# An antibody Fv against a bacterial carrier domain

The target is a bacterial carrier domain-containing protein, or possibly one domain of it. Its sequence is: MDLEKKMELLSELLELEISDFSPETNLDDLEEWDSLAAISYVVMMDEEFGIVANPDDIKKFKTIQDILDTMN

The binder is an antibody Fv, with each chain numbered sequentially. It starts as: VH: EVQLVESGAEVKKPGSSVKVSCKASGDSHRFAAISWVRQAPGQGLEWMGGILPFFGDINYAQKFQGRVTITADESTSTAYMELSSLRSEDTAVYYCAREEFEVTPNYRVSLVLAVWGQGTTVTVSS VL: QSALTQPASVSGSLGQSVTISCTGSSSDVGGYNGFSWYQQHPGKAPNLMIYDTTRPSGVSNRFSGSKSGNTASLTISGLQAEDEADYYCSSFLKNIIQVFGGGTKLTVL

Backbone model:
């Protein structure tokens, strides 16, 4: 899956426009990255990638790039 | 099958606090969390707040901000709601309800209250 | 915070259909993320009947939900005496806020 598609999925998940964030964006600066977003991420990883996401790893994410790096 | 059992009825004086417990039993769902809802006599349902499982986000209705504290003990599958500075207007049945999350194809989240406790009657009188 | 608006009461005869409306304020920014419906008999906890337009397992097919914009509707067909209860709509607003309507008392004539 290419970067453009990954960013589109995150845009939907975060309820943000793609122009509102970038791979470098710090998750601490995104109020939209909350427990509901994390729940949606777990579902997305299963549906799109067939991966069972680890809650401990999700808590360690610092940037959007950290999320993008898991989306394989 | 999930069941929620709340602590017993309480009679309190104005100015005191009450702490209601809600114990979950049965099968766990993927992202179960607990909301608290109250209902004064002859009145409608009023959402008070809830706690989410991942980051421990706690959301309080603005009306109760500063008087309500919601906590959970995962080791006992028990949630707690404590309401302080009680007034006669706080006389109500207090429900816990299990939150269930629906995720749309575009990965947006919807919240429903799927399973309800039996309710705890709290009476505030002098 | 804007409340969901429901009629205070509705009535219908045995075997007929009734519809209960639930309207959110147009002033709520971000809109509503779905509507759910709860049935409550006197002295009992509420029971989930409809989430969005989906009926949970075990709920009679006489209950159906629909939505148009900020208005949701609960339709109960083939009214039975046991349907006499209070009905609450609820919705999830942006910023993780659960909101209830004021409730509708259904009387079965």

The site is mostly helical. Target residues L36, A38, I39, V42, V43 and M44 form a nonpolar stretch, extended by L9, L13, P55 and I58. Around it lie S35, S40, K59 and many acidic residues, including E15, E31, D34 and E48.

Structures and outcomes here are all computed, so any gain, loss or retention of binding is a prediction and not a measurement. Each trial is compared with the parent, the best design up to that point.

## Light-chain G to R at position 31 and K to R at position 94

With these two arginines, the modelled interface improves. Light-chain K94 has no steady target contact, whereas R94 forms salt bridges with target E15 and D34 and a hydrogen bond to the E32 backbone. Position 31 makes no lasting contact either way, while heavy-chain R108 gains a salt bridge with target E12. Arginine's broad charged group plausibly suits this acidic rim, although neither change is tested alone. Both are carried forward.

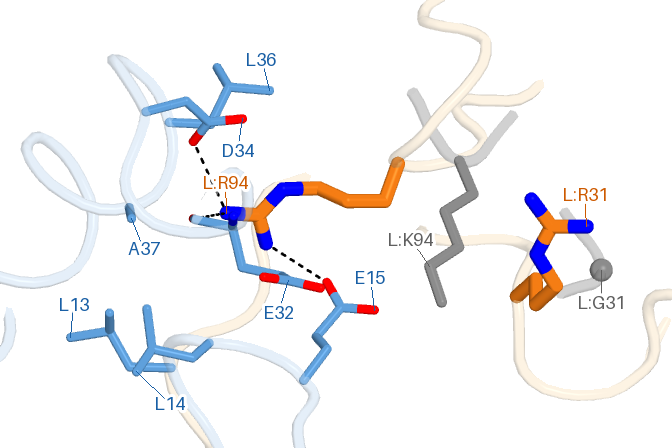
Light-chain G to R at position 31 and K to R at position 94 near target E15, E32 and D34, with old side chains gray, new ones orange and target residues blue. Only one of the repeated predictions is pictured each time, with dashes for its possible hydrogen bonds; only those that persist from model to model count as bonds in the text.

## Heavy-chain F to N at position 55 and D to Y at position 57

The modelled interface deteriorates sharply with this pair. In the parent, F55 lies against target W33, D34, S35, A38 and K59, and D57 hydrogen-bonds to target S35. The variant cannot be placed reliably, so the loss of these interactions is only a likely explanation.

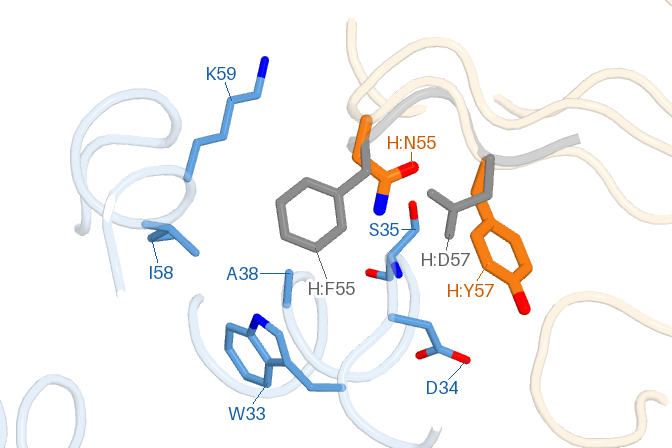
Heavy-chain N55 and Y57 replacing F and D, overlaid on the parent's pose near target W33, S35 and K59.

## Heavy-chain P to L at position 53 and V to M at position 109

These changes leave the modelled interface about level, and the parent stays. Position 53 loses a backbone hydrogen bond to target S35, while M109 keeps valine's contact with target L36 and adds I39. The binder shifts, and gains and losses elsewhere may cancel.

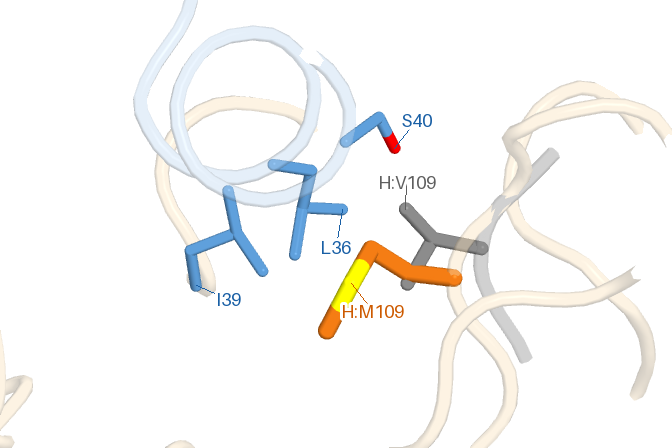
Heavy-chain V to M at position 109, with target L36, I39 and S40.

## Heavy-chain P to N at position 53 and F to Y at position 55

Here the modelled interface deteriorates severely. The parent's P53 and F55 both make backbone hydrogen bonds to target S35, but the variant has no dependable pose for comparison. Since leucine at 53 appears tolerated, the asparagine or the added hydroxyl at 55 is a likelier cause than the loss of proline.

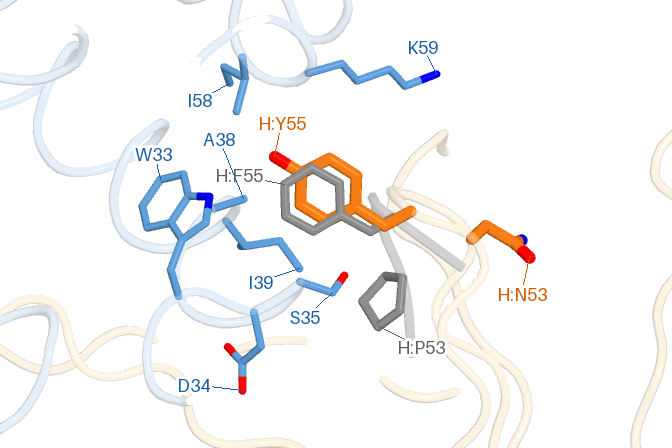
Heavy-chain N53 and Y55 replacing P and F, near target S35, A38 and K59.

## Heavy-chain F to T at position 54 and Y to F at position 107

A large deterioration of the modelled interface follows. F54 touches target S35, A38, P55 and I58, of which threonine keeps only P55. Y107 nestles among target L9, L13, V43, M44, E47 and E48, hydrogen-bonding to E48 and, through its backbone, to S40. Phenylalanine retains only L9 and M44, suggesting that the hydroxyl helps seat the ring.

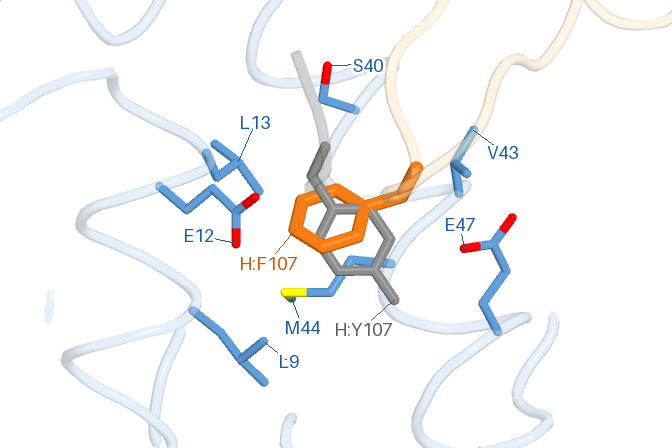
Heavy-chain Y to F at position 107, among target L9, L13, V43 and M44.

## Heavy-chain F to E at position 101 and V to F at position 103

The modelled interface deteriorates greatly. F101 rests on target I39, and V103 on target S40 and V43, but neither replacement holds a steady contact. A carboxylate probably matches this nonpolar surface poorly, and a ring may be too large for valine's place.

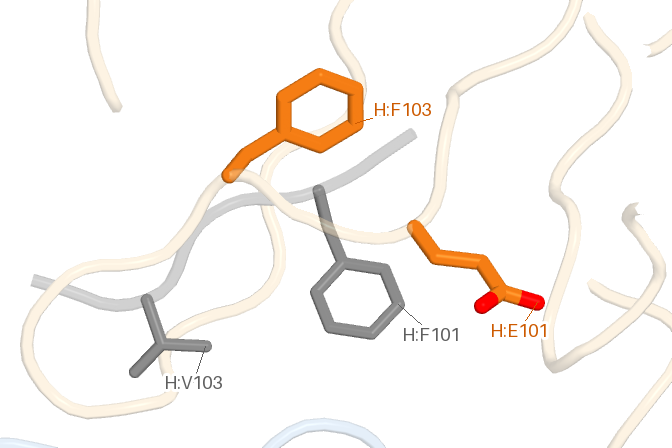
Heavy-chain E101 and F103 replacing F and V, with the parent overlaid on the new pose and no target residue near enough to draw.

## Light-chain N to R at position 33

This single change improves the modelled interface and is kept. N33 hydrogen-bonds to target E15, whereas R33 forms a salt bridge with target D34 and lies against L36. Arginine seems suited to this boundary, offering a charged tip to the acid and an aliphatic stem to the leucine. Heavy-chain F31 and F54 also gain contact with target V42.

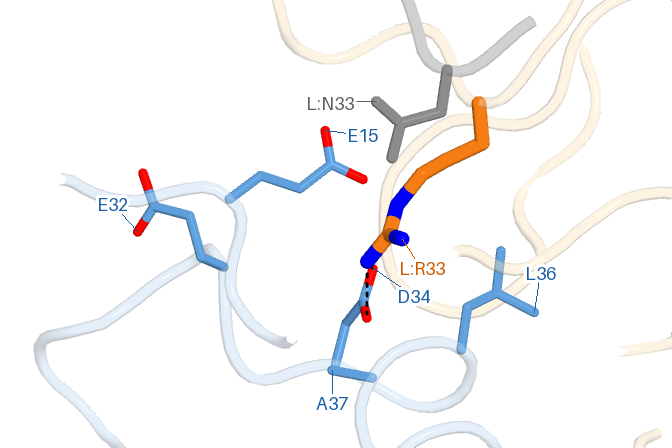
Light-chain N to R at position 33 near target E15, D34 and L36, with the parent overlaid on the new pose.

## Heavy-chain F to I at position 55 and light-chain N to D at position 95

Together these make the modelled interface deteriorate. In the current parent, heavy-chain F55 covers target A38, I39, V42, P55 and I58. Isoleucine packs only against S35, though the backbone hydrogen bond to target K59 survives. Light-chain D95 preserves asparagine's hydrogen bonds but brings a negative charge close to target D34. Lost packing and repulsion may both contribute.

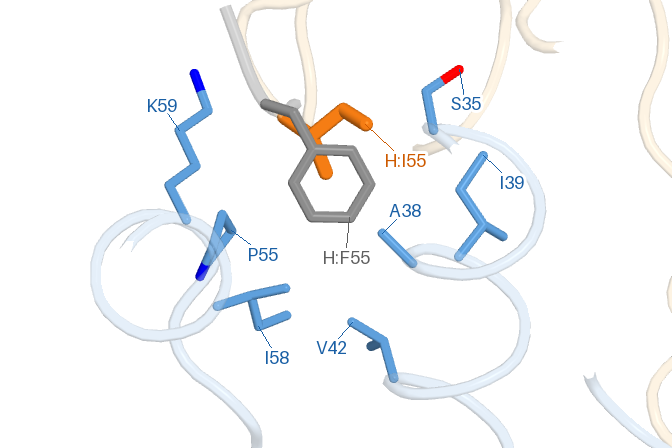
Heavy-chain F to I at position 55, with target S35, A38, I39 and I58.

## Heavy-chain Y to N at position 107 and R to K at position 108

The modelled interface deteriorates steeply. N107 keeps none of tyrosine's packing or hydrogen bonds. K108 gives up arginine's salt bridge with target E15 and merely grazes D46 and E47. The binder shifts, and heavy-chain F31 and F101 lose nonpolar contacts, as might be expected if an anchor is removed.

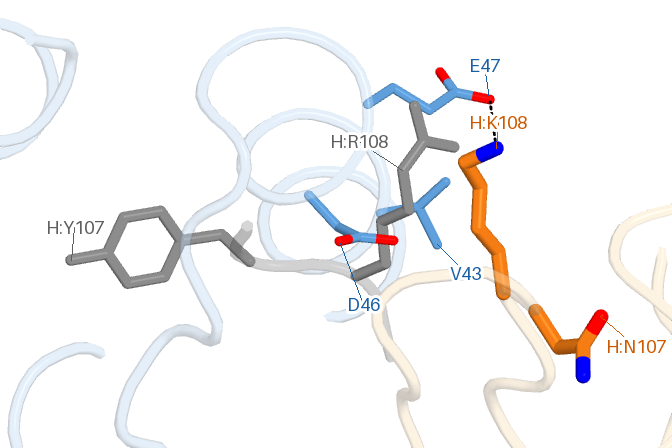
Heavy-chain N107 and K108 replacing Y and R near target V43, D46 and E47, with the parent overlaid on the new pose.

## Heavy-chain G to D at position 56 and R to A at position 108

The modelled interface improves, and both changes pass into the parent. G56 scarcely reaches target K59, whereas D56 forms a salt bridge with it. A108 surrenders the salt bridge to target E15, but neighbouring Y107 gains target L13, and light-chain R33 gains a hydrogen bond to the target's E32 backbone. The benefit could come from the new charge pair, reduced bulk at 108, or both.

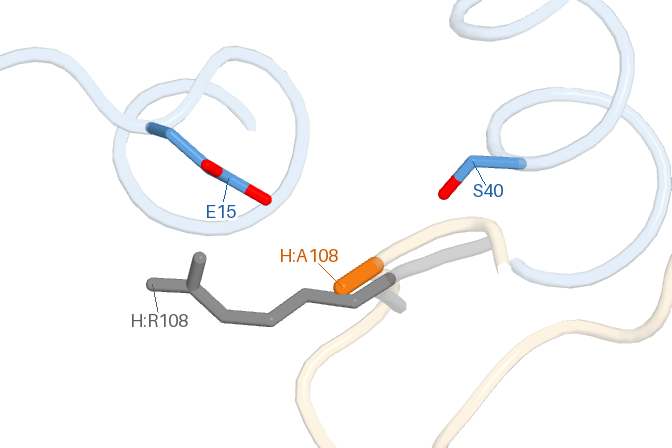
Heavy-chain R to A at position 108, with target E15 and S40.

## Heavy-chain F to Y at position 31

With this added hydroxyl, the modelled interface deteriorates. Both rings contact target I39, V42 and V43, while light-chain R33 loses its hydrogen bond to target E32. A polar group may be costly beside such a nonpolar patch, although the local contacts show no difference.

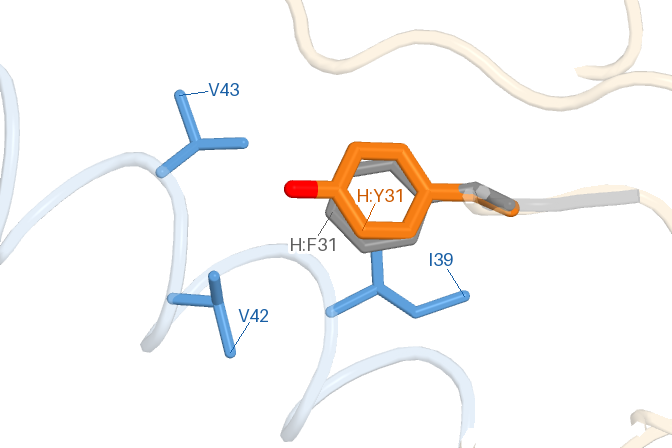
Heavy-chain F to Y at position 31, against target I39, V42 and V43.

## Heavy-chain F to L at position 31 and D to F at position 57

This pair causes a major deterioration in the modelled interface. L31 keeps target V42 but loses I39 and V43, and F57 only brushes target S35, where aspartate makes a hydrogen bond. Leucine may be too small to span its patch, and a phenyl ring cannot replace the polar interaction.

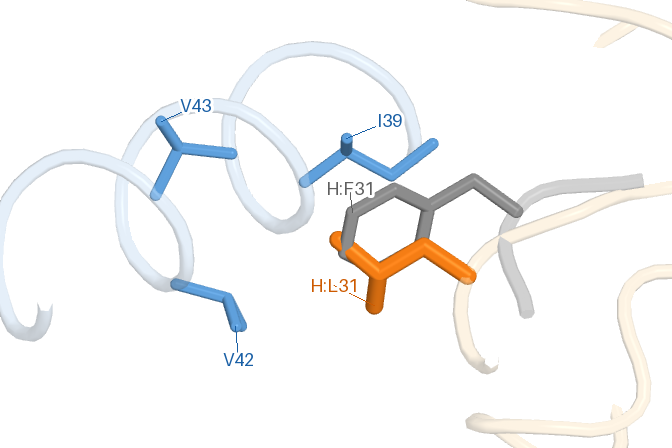
Heavy-chain F to L at position 31, beside target I39, V42 and V43.

## Heavy-chain F to R at position 54 and F to P at position 55

The modelled interface deteriorates drastically. Between them, the parent's rings cover target A38, I39, V42, P55 and I58. No trustworthy pose emerges for the variant, perhaps because arginine brings charge to a nonpolar surface while proline constrains the loop.

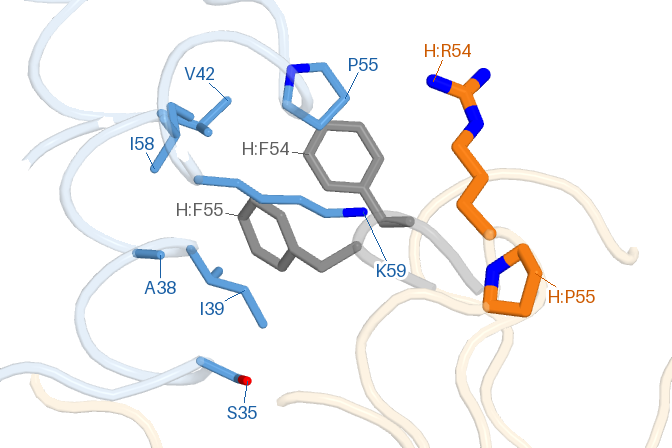
Heavy-chain R54 and P55 replacing the phenylalanines, overlaid on the parent's pose near target I39, V42 and P55.

## Heavy-chain R to Y at position 30

On this change alone, the modelled interface deteriorates sharply. Either residue only skims target V42, so direct contacts do not explain the result. The effect may be indirect: heavy-chain F55 and V103 both lose target I39, and F55 loses its backbone hydrogen bond to target K59.

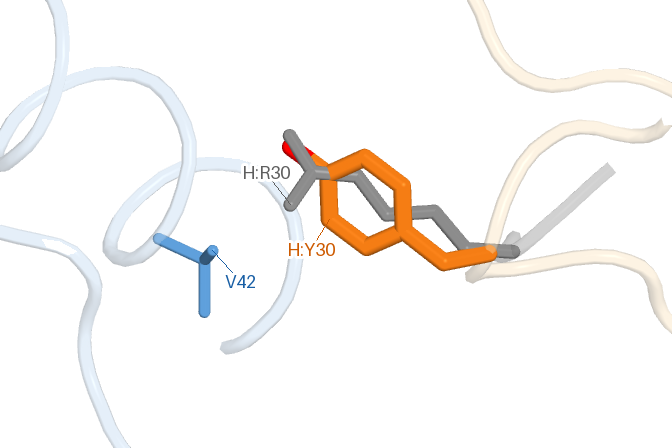
Heavy-chain R to Y at position 30, near target V42.

## Heavy-chain A to K at position 108 and light-chain L to A at position 93

The modelled interface deteriorates by a wide margin. Heavy-chain K108 lies against target E15, which alanine hardly reaches, but forms no salt bridge. Light-chain position 93 stays peripheral. Elsewhere, heavy-chain V103 loses target I39 and S40, and light-chain R31 loses the salt bridge that it makes with target E31 in this parent. These indirect losses may explain the result.

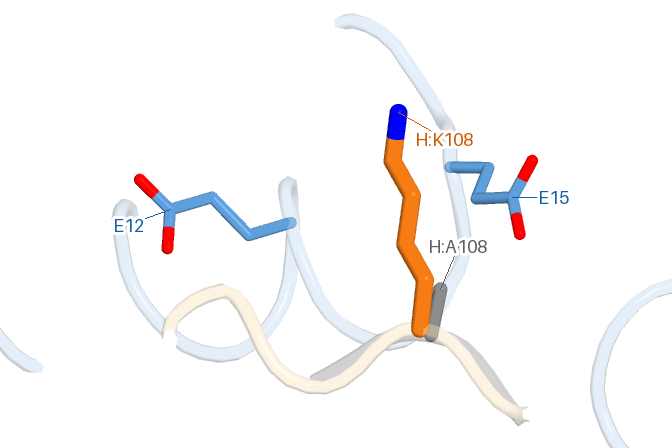
Heavy-chain A to K at position 108, with target E12 and E15.

## Heavy-chain L to F at position 52 and light-chain F to M at position 92

In this trial the modelled interface deteriorates. Both positions turn marginal contacts into firmer packing, heavy-chain F52 with target S35 and I39, and light-chain M92 with target L36. Heavy-chain Y107 loses target L13, but otherwise the contacts offer little explanation.

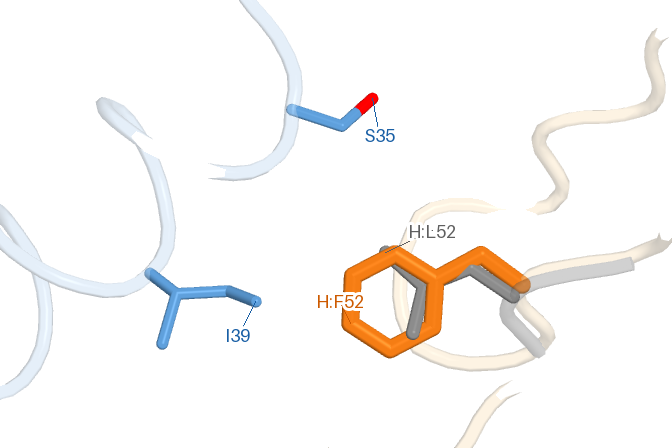
Heavy-chain L to F at position 52, beside target S35 and I39.

## Heavy-chain L to Y at position 52 and V to Q at position 109

The result is a severe deterioration of the modelled interface. Y52, like leucine, makes little contact. Q109 retains target L36 and S40 and hydrogen-bonds to the L13 backbone, but loses I39. Heavy-chain V103 also loses target I39 and S40, so the new bond may not repay the lost packing.

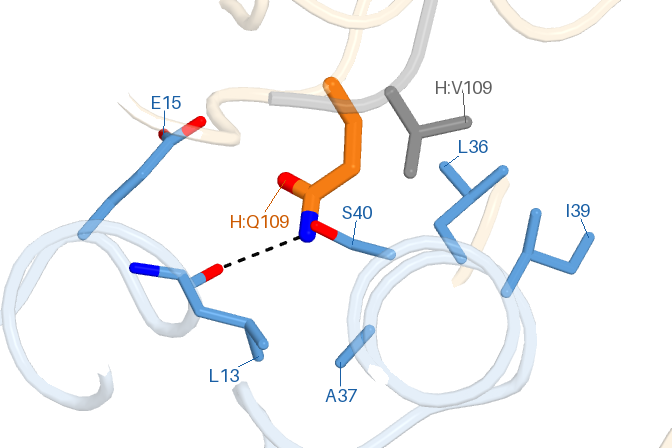
Heavy-chain V to Q at position 109, with target L13, L36, I39 and S40.

## The resulting design

The best design combines light-chain R31, R33 and R94 with heavy-chain D56 and A108, and its modelled interface is greatly improved over the start. Its sequence is: VH: EVQLVESGAEVKKPGSSVKVSCKASGDSHRFAAISWVRQAPGQGLEWMGGILPFFDDINYAQKFQGRVTITADESTSTAYMELSSLRSEDTAVYYCAREEFEVTPNYAVSLVLAVWGQGTTVTVSS VL: QSALTQPASVSGSLGQSVTISCTGSSSDVGRYRGFSWYQQHPGKAPNLMIYDTTRPSGVSNRFSGSKSGNTASLTISGLQAEDEADYYCSSFLRNIIQVFGGGTKLTVL

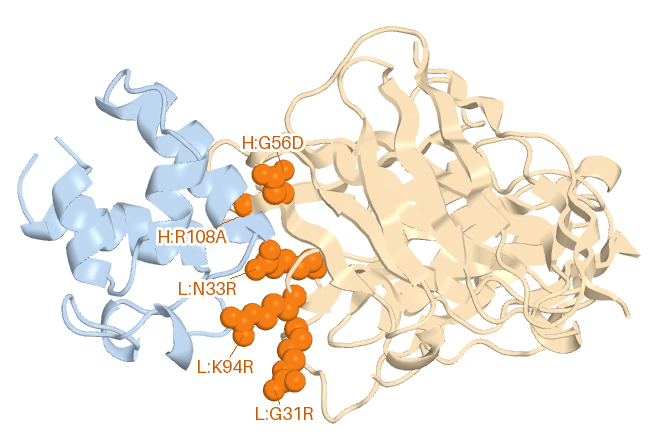
The whole complex, with the target pale blue, the binder pale orange and side chains that differ from the start as orange spheres.

## What this target wants from a binder

The predictions favor a nonpolar centre supplied by the heavy chain. Phenylalanines at 31, 54 and 55 cover the target surface around I39, V42 and P55, while heavy-chain F101, V103 and V109 cover target L36, I39, S40 and V43. Heavy-chain Y107 combines broad packing with a hydrogen bond to target E48.

At the rim, they favor complementary charges and hydrogen bonds. Light-chain R31 and R33 pair with target E31 and D34, and heavy-chain D56 with target K59. Heavy-chain D57 and light-chain N95 hydrogen-bond to target S35. The early salt bridges of light-chain R94 do not persist in the final model.

The predictions disfavor shrinking the aromatic side chains, adding polarity to the nonpolar centre, placing an acid beside target D34, and enlarging heavy-chain positions 52 or 103. They also favor keeping heavy-chain R30 and A108, although neither makes much contact. Most of these preferences rest on paired changes, so they are firmer as a pattern than at any single position.